The target is an anti-sigma factor from a Thermoanaerobaculia bacterium, possibly a single domain of the full protein. Its binding site combines one face of a long helix with neighboring β-strands.

Target sequence: MRLARLESEVGRLEAAAKAERETLAAAVAELERQRDFVTARAALVFDLRPPGTSPQPTARGRLWVAADHQHWQLEVAGLAPTPAGREYQVWFLVDGLPYSGGSFAVTAGRGALVDAQMPAGTSGVALTLERAGGVPAPTTPRLLVGDSPVDL

Starting minibinder, 64 residues: MSGEEVVVERFVVNDIVVEVYEDKDSDEIEVDLIYPEGLIFPQTIPKKLSDEIIEKIREIFGER

Co-folded model of the target and the binder:
């Protein structure tokens, strides 16, 4: 009985330590992506605006792209808080087809996402509100759209 | 809330301003990285990891 309790307690402590290490590793990976984007230096920007029928007409966003057309950073503001079970999802538009750039939650109307895998030939960017974890293709109206990038 | 303090820790690593916001009643903190062009990248992390994350920020960005 005493040995079984100690073995169970060790198991809990090991699981907690593993979870903590994974949380730290994920945060460090995010910081490294931010550094990589800063190092790649932004070269153009998509200004994301709500279309005329948007349910969130005060939402705004910008997506910066590096000269390598791979590293990018999205910032959004004026968005509604992310509902339970949902996330905002960014889409890169290539020949009219949407490719997911990832999904994220918004806190206090703000959110950001940074990565290094923008599809070749991207001519537009859109944002939608989707199921948490993201979906393979948009299922809701576009909240933000940008198709006229400006060189910096 | 009255009587609660949001502890703000602020420092600079190279040209990046780091601001830390805490809520006394929360086990999470928000860390904002403010780049020279005014870009802000907020992160929410567990409060118990705050010292380790801050140290990593100094390591990752302090090489410049």
């Amino acid at each position: 009985m005493r040995l079984a309790r100690l073995e169970s307690e060790v198991g809990r402590l090991e699981a907690a330590a593993k979870a903590e290490r994974e949380t730290l590793a994920a945060a460090v990976a995010e910081l490294e992506r931010q550094r990589d984007f800063v190092t790649a230096r932004a070269a153009l920007v998509f200004d994301l605006r709500p279309p005329g029928t948007s349910p969130q007409p005060t939402a705004r966003g910008r997506l910066w792209v590096a000269a390598d057309h791979q590293h990018w950073q999205l910032e959004v503001a004026g968005l509604a808080p992310t509902p339970a079970g949902r996330e905002y999802q960014v889409w890169f538009l290539v020949d009219g087809l949407p490719y997911s750039g990832g999904s994220f939650a918004v806190t206090a109307g703000r959110g950001a996402l940074v990565d290094a895998q923008m599809p070749a030939g991207t001519s537009g960017v859109a944002l939608t509100l989707e199921r948490a974890g993201g979906v393979p293709a948009p299922t809701t109206p576009r909240l933000l759209v940008g198709d006229s990038p400006v060189d910096l | 809330m009255s009587g609660e303090e949001v502890v703000v820790e602020r420092f600079v690593v190279n040209d990046i301003v780091v601001e830390v916001y805490e809520d006394k009643d929360s086990d999470e903190i928000e860390v904002d990285l403010i780049y020279p062009e005014g870009l802000i990248f907020p992160q929410t992390i567990p409060k118990k990891l705050s010292d380790e994350i801050i140290e990593k920020i100094r390591e990752i960005f302090g090489e410049r």

At the start, the binder's helix lies along the target helix from Glu20 to Arg35, while its fourth strand reaches target Trp64 and Gln73 and forms a backbone hydrogen bond to Glu75. All structures and binding effects here are computed predictions, with no experimental measurements behind them. Mutations are always in the binder, and each variant is built on and compared with the reference, the best design so far.

## Variant 1

Glu30Tyr/Pro46Gly/Leu49Met changes a glutamate that grazes target Arg110, a proline resting on target Thr23, and a leucine against target Thr23 and Leu24. The variant ranks worse. It has no reliably modelled pose, so the cause cannot be traced to any one mutation.

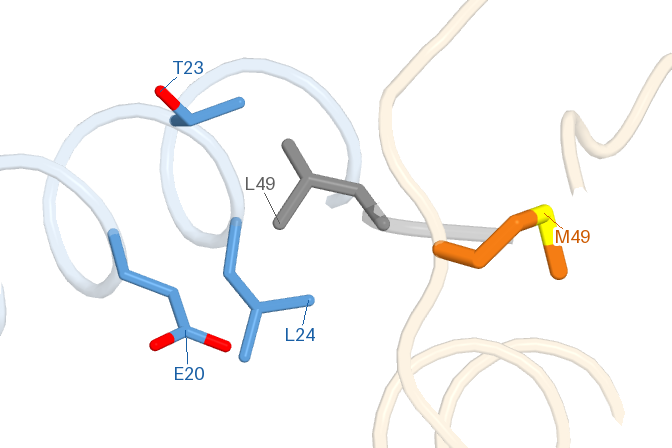
Leu49Met near target Glu20, Thr23 and Leu24, with the old side chain gray, the new one orange and target residues blue. Here and below, any dashes link polar atoms that lie close in one sampled model; the text counts only contacts that most of the models share.

## Variant 2

In Pro42Asp/Ile57Leu, the original proline brushes target Arg110 and Ala112, and the helical isoleucine contacts target Leu31. The predicted effect is negative. Again the binder's placement is uncertain, leaving no new contacts to interpret.

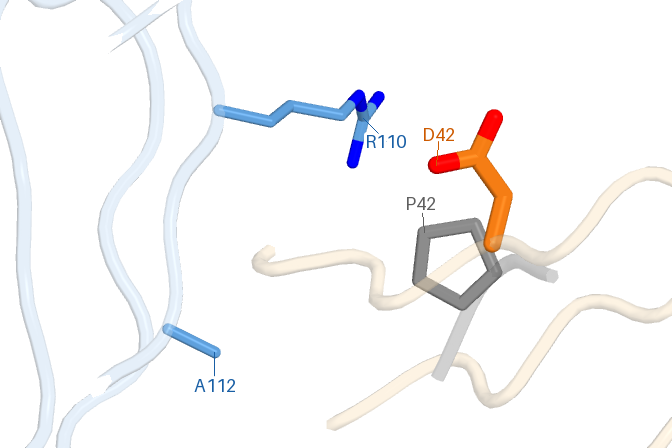
Pro42Asp beside target Arg110 and Ala112.

## Variant 3

Glu5Arg/Pro42Tyr replaces the same proline and a loop glutamate with no lasting target contact. The pair is predicted to strengthen binding and becomes the reference. Tyr42 lies against target Arg110 and Gly111 and hydrogen-bonds to their backbone, while Arg5 finds no steady partner. The tyrosine's reach is a plausible explanation, although neither mutation is tested alone.

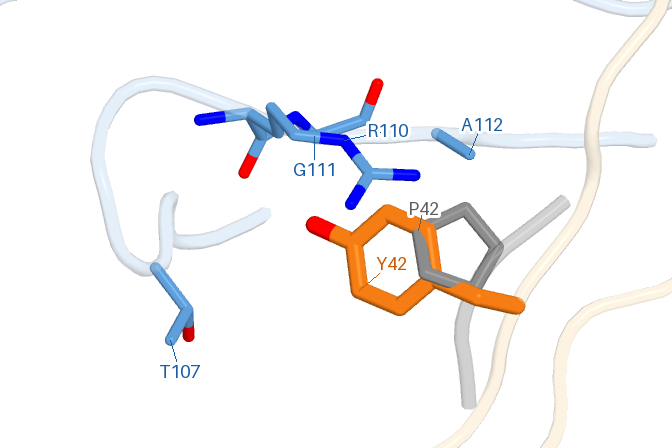
Pro42Tyr with target Thr107, Arg110, Gly111 and Ala112.

## Variant 4

Leu49Ala shortens a helix residue that sits against target Glu20, Thr23 and Leu24. It is predicted to destabilize the complex severely. Alanine only skims Leu24, and binder Glu30 loses its salt bridge to target Arg110, though new contacts form around target Val38. A methyl group is probably too small to seat this end of the helix.

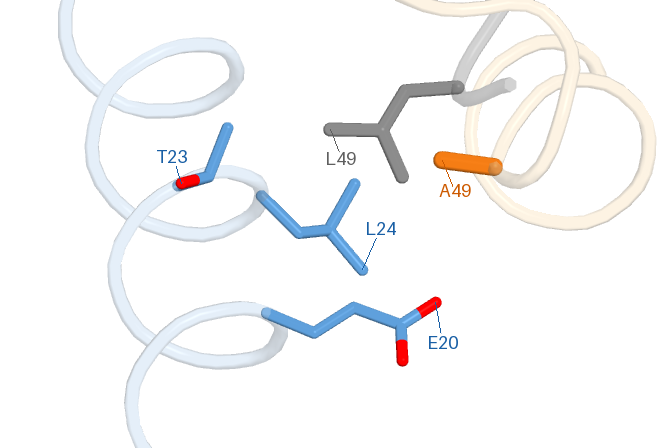
Leu49Ala facing target Glu20, Thr23 and Leu24.

## Variant 5

Leu33Tyr/Arg64Lys alters a strand leucine touching target Leu31 and the terminal arginine, which has no regular partner. This pair ranks worse. Tyr33 still meets Leu31 and Lys64 stays free, but binder Gln43 and Leu49 lose touch with target Glu30 and Glu20, respectively. The larger ring may nudge the binder out of position.

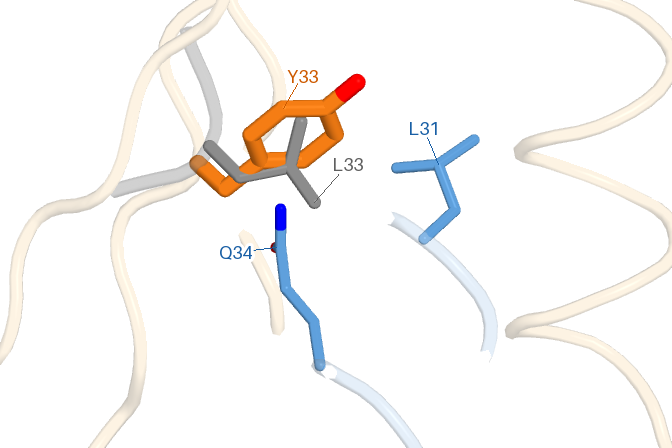
Leu33Tyr near target Leu31 and Gln34.

## Variant 6

Phe41Gln/Tyr42Thr removes adjacent rings: Phe41 sits among target Glu30, Gln34, Gln73, Ala112 and Val114, and Tyr42 holds target Arg110 and Gly111. Binding is predicted to weaken. Gln41 hydrogen-bonds to target Gln34 and Gln73, but Thr42 makes no steady contact. The new polar bonds apparently cannot make up for what both rings provided.

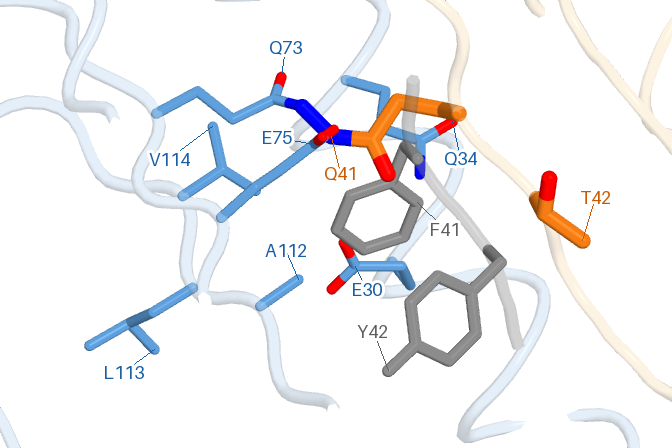
Phe41Gln/Tyr42Thr with target Glu30, Gln34, Gln73, Ala112 and Val114.

## Variant 7

Leu33Val/Phe41Asp/Ile53Leu changes Phe41 in that same pocket, Leu33 on target Leu31, and Ile53 on target Ala27 and Leu31. The predicted effect is strongly negative, and no dependable pose emerges. A carboxylate in a partly nonpolar pocket near target Glu30 could be costly, but the other mutations may contribute.

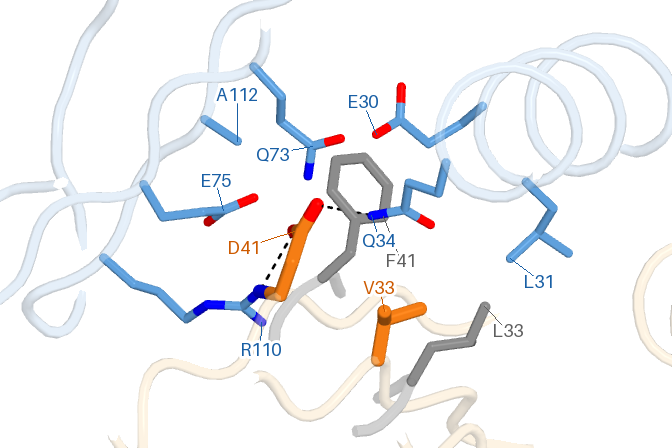
Phe41Asp/Leu33Val around target Glu30, Leu31, Gln34 and Gln73.

## Variant 8

Leu39Arg lengthens a strand residue that contacts target Phe37, Trp64 and Gln73. It ranks far better and is carried forward. Arg39 keeps those contacts and adds hydrogen bonds to target Gln34 and Gln73, while binder Glu37 settles against target Ala42 and Trp64. Arginine likely suits this mixed surface because its aliphatic stem can cover the rings while its tip donates hydrogen bonds to the amides.

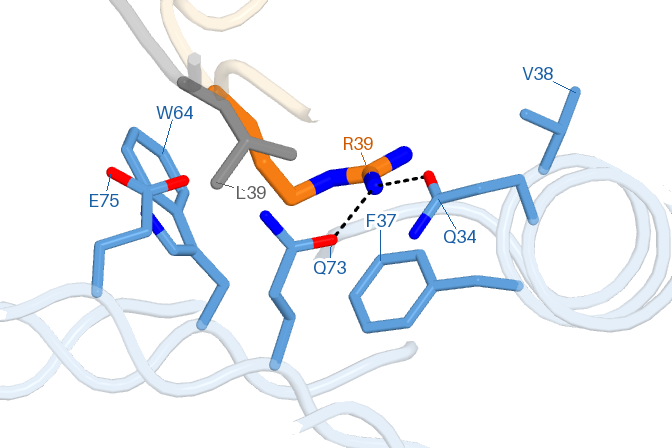
Leu39Arg among target Gln34, Phe37, Trp64 and Gln73.

## Variant 9

Leu33Phe/Phe41Leu/Pro46Lys replaces Leu33 on target Leu31, Phe41 now on target Glu30 and Gln34, and Pro46 on target Thr23. Predicted binding weakens sharply. The binder shifts: Phe33 meets target Gln34, Leu41 moves to target Gln73 and Glu75, Lys46 holds nothing, and the salt bridge to target Arg110 disappears. Together the mutations seem to undermine the earlier fit.

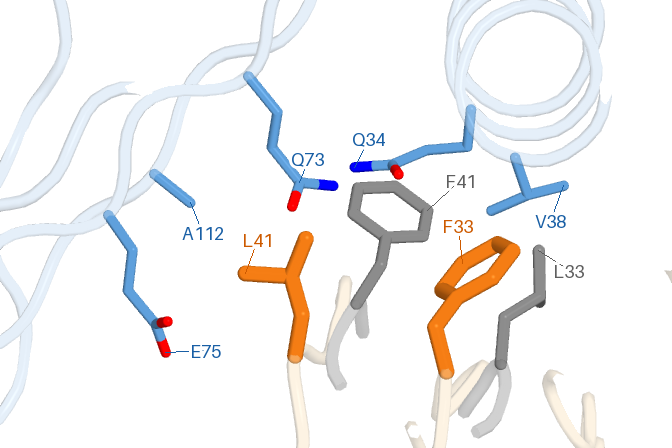
Phe41Leu/Leu33Phe near target Gln34, Gln73 and Glu75, with the old binder laid onto the new pose.

## Variant 10

Glu52Lys reverses the charge of a helix residue touching target Leu24. The ranking is essentially unchanged, and the reference stays. Lysine makes the same contact, suggesting that the side chain's aliphatic portion matters more here than its charge.

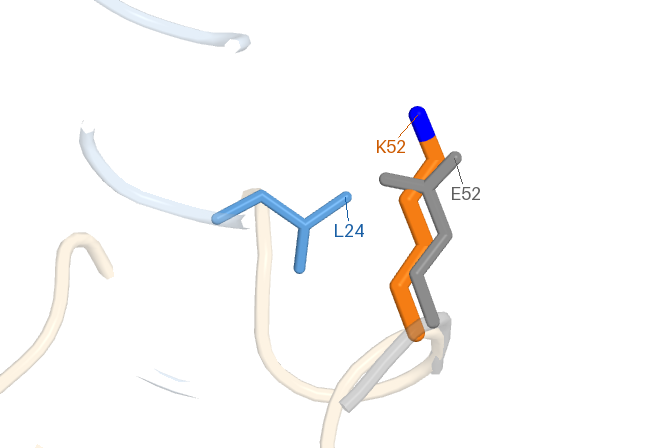
Glu52Lys beside target Leu24.

## Variant 11

Glu37Ala/Lys56Ile changes the loop residue against target Ala42 and Trp64 and the lysine against target Val28. The variant ranks far worse. Ile56 still reaches Val28, but Ala37 loses its hold on the target, and binder Leu33 leaves target Leu31. The lost loop contact is a likely cause, though it is not isolated.

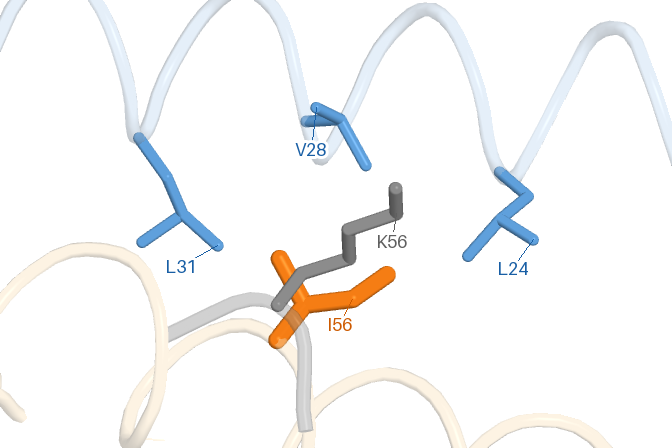
Lys56Ile near target Leu24, Val28 and Leu31.

## Variant 12

In Gln43Ile/Leu49Phe/Lys56Arg, the original glutamine hydrogen-bonds to the backbone of target Ala27, the leucine covers target Glu20, Thr23 and Leu24, and the lysine touches target Val28. A large destabilization of the complex is predicted. Ile43 cannot make the hydrogen bond, and Phe49 misses Thr23. These losses may outweigh the new salt bridge from Arg56 to target Glu32.

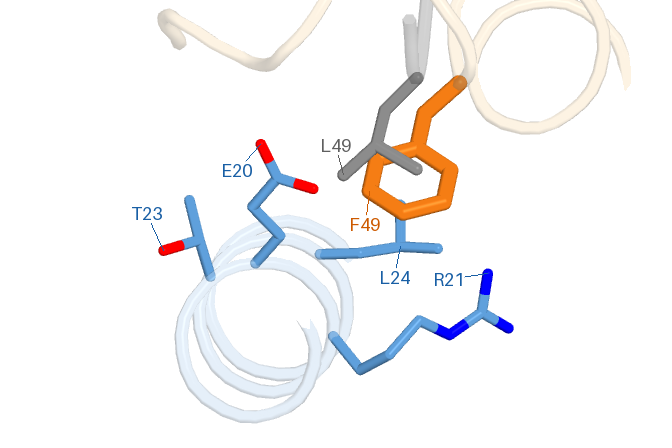
Leu49Phe with target Glu20, Arg21, Thr23 and Leu24.

## Variant 13

Ile53Phe enlarges a helix residue that now touches target Leu24. Its predicted effect is negative. The ring spreads across target Leu24, Ala27 and Leu31, but binder Leu33 and Tyr35 lose packing against target Leu31 and Gln34, respectively. In this setting, the local gain may come at the expense of the neighboring strand.

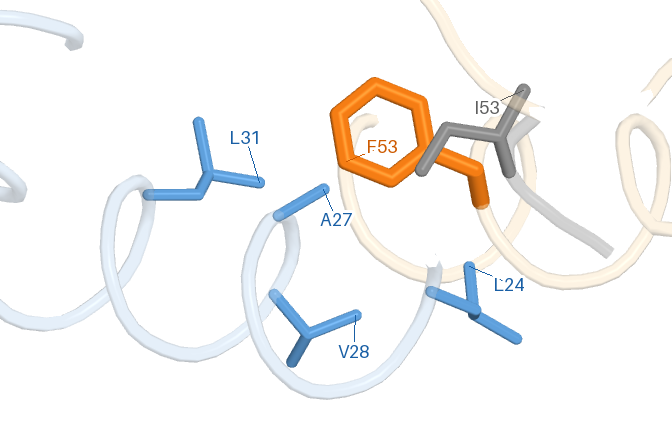
Ile53Phe against target Leu24, Ala27, Val28 and Leu31.

## Variant 14

Arg39Ile/Phe41His/Gln43Met rewrites the fourth strand, where Arg39 bonds to target Gln34 and Gln73, Phe41 contacts target Glu30 and Gln34, and Gln43 bonds to target Ala27. It ranks far worse. His41 hydrogen-bonds to target Glu30 and Gln34, and Met43 packs along the target helix, but Ile39 retains only target Trp64. Binder Ile40 also loses its backbone bond to target Glu75, suggesting a loosened strand.

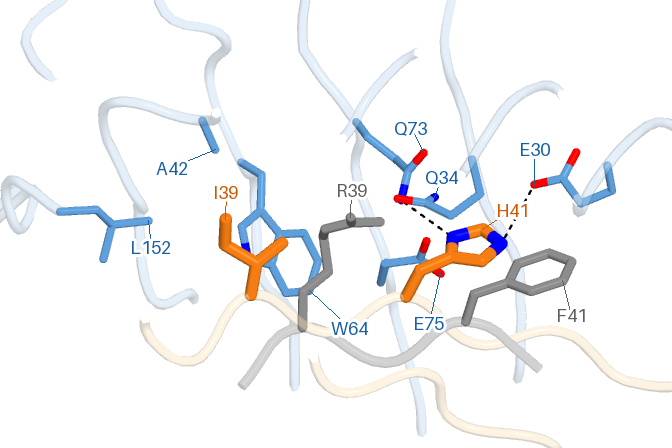
Phe41His/Arg39Ile with target Glu30, Gln34, Trp64, Gln73 and Glu75.

## Variant 15

Phe41Trp/Tyr42Pro/Ile53Phe changes Phe41 on target Glu30 and Gln34, Tyr42 on target Arg110, and Ile53 on target Leu24. The combination is predicted to stabilize the complex and becomes the reference. Trp41 spans target Glu30, Gln34, Gln73, Ala112, Leu113 and Val114, Pro42 rests on Ala112, and Phe53 covers Leu24, Ala27 and Leu31. Binder Asp32 gains a salt bridge to target Arg110. Since Ile53Phe alone ranks worse, the gain probably involves the strand changes, perhaps the indole filling the space between the target's helix and sheet.

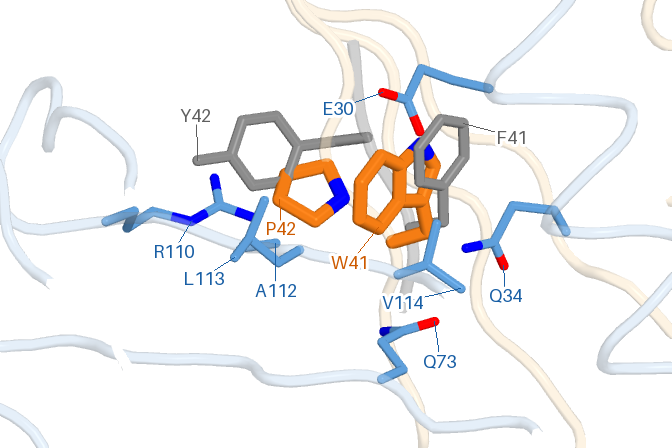
Phe41Trp/Tyr42Pro among target Glu30, Gln34, Gln73, Ala112, Leu113 and Val114.

## Variant 16

Glu37Lys/Trp41Phe/Glu52Asp shrinks that indole and alters the glutamates touching target Ala42 and Trp64 (position 37) and target Leu24 (position 52). The predicted effect is markedly negative. Asp52 keeps its contact, but Lys37 disengages, Phe41 falls short of target Leu113, and binder Arg39 loses its hydrogen bonds. Changes on both sides of the arginine may have unsettled it.

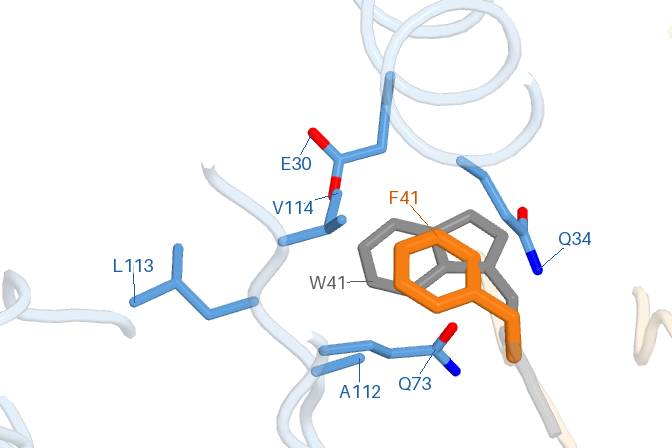
Trp41Phe with target Glu30, Gln34, Gln73, Ala112, Leu113 and Val114.

## Variant 17

Phe61Trp enlarges the ring near the binder helix's end, which lies against target Gln34 and Arg35. It is predicted to weaken binding greatly. Tryptophan keeps both partners and adds target Val38, so the contacts do not explain the result.

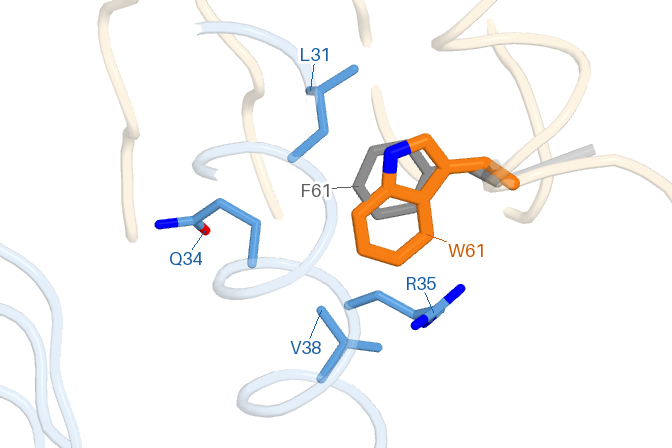
Phe61Trp beside target Leu31, Gln34, Arg35 and Val38.

## Variant 18

Arg39Gln/Phe61Gln replaces the arginine bonded to target Gln34 and Gln73 and the ring against target Gln34 and Arg35. The pair ranks far worse, with no trustworthy pose. Glutamine may lack both the reach of the arginine and the nonpolar surface of the phenylalanine.

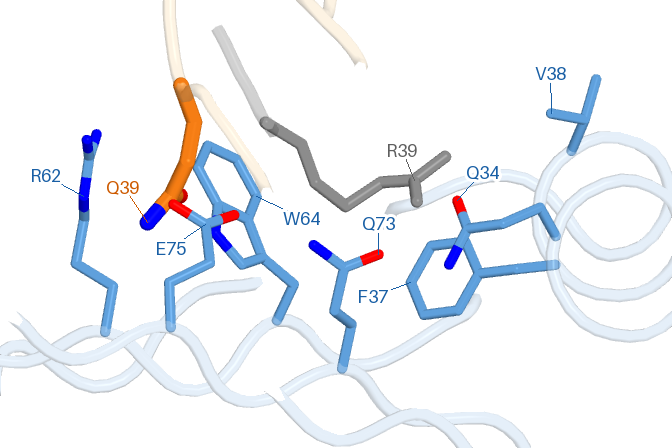
Arg39Gln near target Gln34, Phe37, Trp64 and Gln73, with the variant laid onto the earlier design's pose.

## Variant 19

Glu37Asn/Arg39Pro/Phe53His changes Glu37 on target Ala42 and Trp64, Arg39 with its bonds to target Gln34 and Gln73, and Phe53 on target Leu24, Ala27 and Leu31. The complex is predicted to be much less stable, and its arrangement is uncertain. Proline may distort the strand, and histidine may suit the nonpolar patch poorly, but the effects cannot be separated.

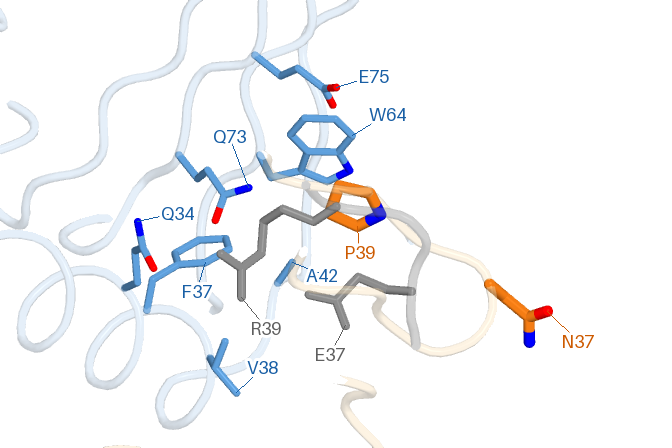
Arg39Pro/Glu37Asn near target Gln34, Phe37, Ala42, Trp64 and Gln73.

## What the target asks of a binder

The best design is variant 15, which ranks far better than the start and has a confidently predicted interface. It carries Glu5Arg/Leu39Arg/Phe41Trp/Ile53Phe, with position 42 back to proline.

Final sequence: MSGERVVVERFVVNDIVVEVYEDKDSDEIEVDLIYPEGRIWPQTIPKKLSDEFIEKIREIFGER

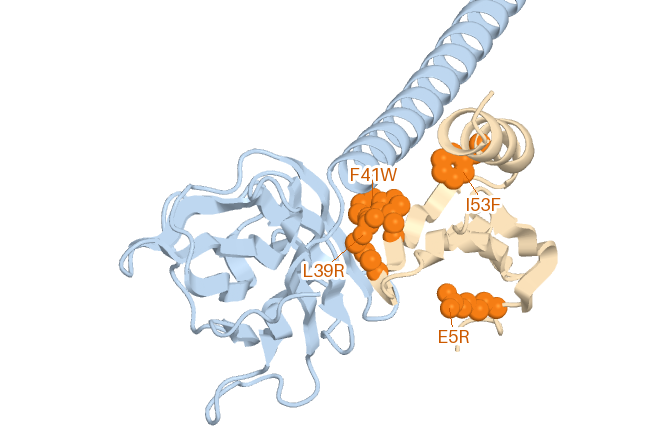
The final complex, with the target pale blue, the binder pale orange and side chains that differ from the start as orange spheres.

On the binder's fourth strand, the predictions most clearly favor arginine at 39, covering target Phe37 and Trp64 and bonding to Gln34 and Gln73. They also favor a large aromatic at 41, with tryptophan preferred in combination, and an intact backbone pairing at 40. Nearby, the favored design keeps Glu37 against target Trp64, and Glu30 and Asp32 paired with target Arg110.

Along the binder's helix, the predictions favor fitted nonpolar side chains: leucine at 49 on target Thr23 and Leu24, and phenylalanine at 61 on target Gln34 and Arg35. Phenylalanine at 53 appears in an improvement only alongside Trp41 and Pro42, while position 52 accepts either glutamate or lysine.

The clearest changes to avoid are alanine at 49 and tryptophan at 61. Replacing Glu37 or Arg39, or putting a smaller or polar residue at 41, is also disfavored, though only tested in combinations. Extra contacts alone do not ensure stronger predicted binding.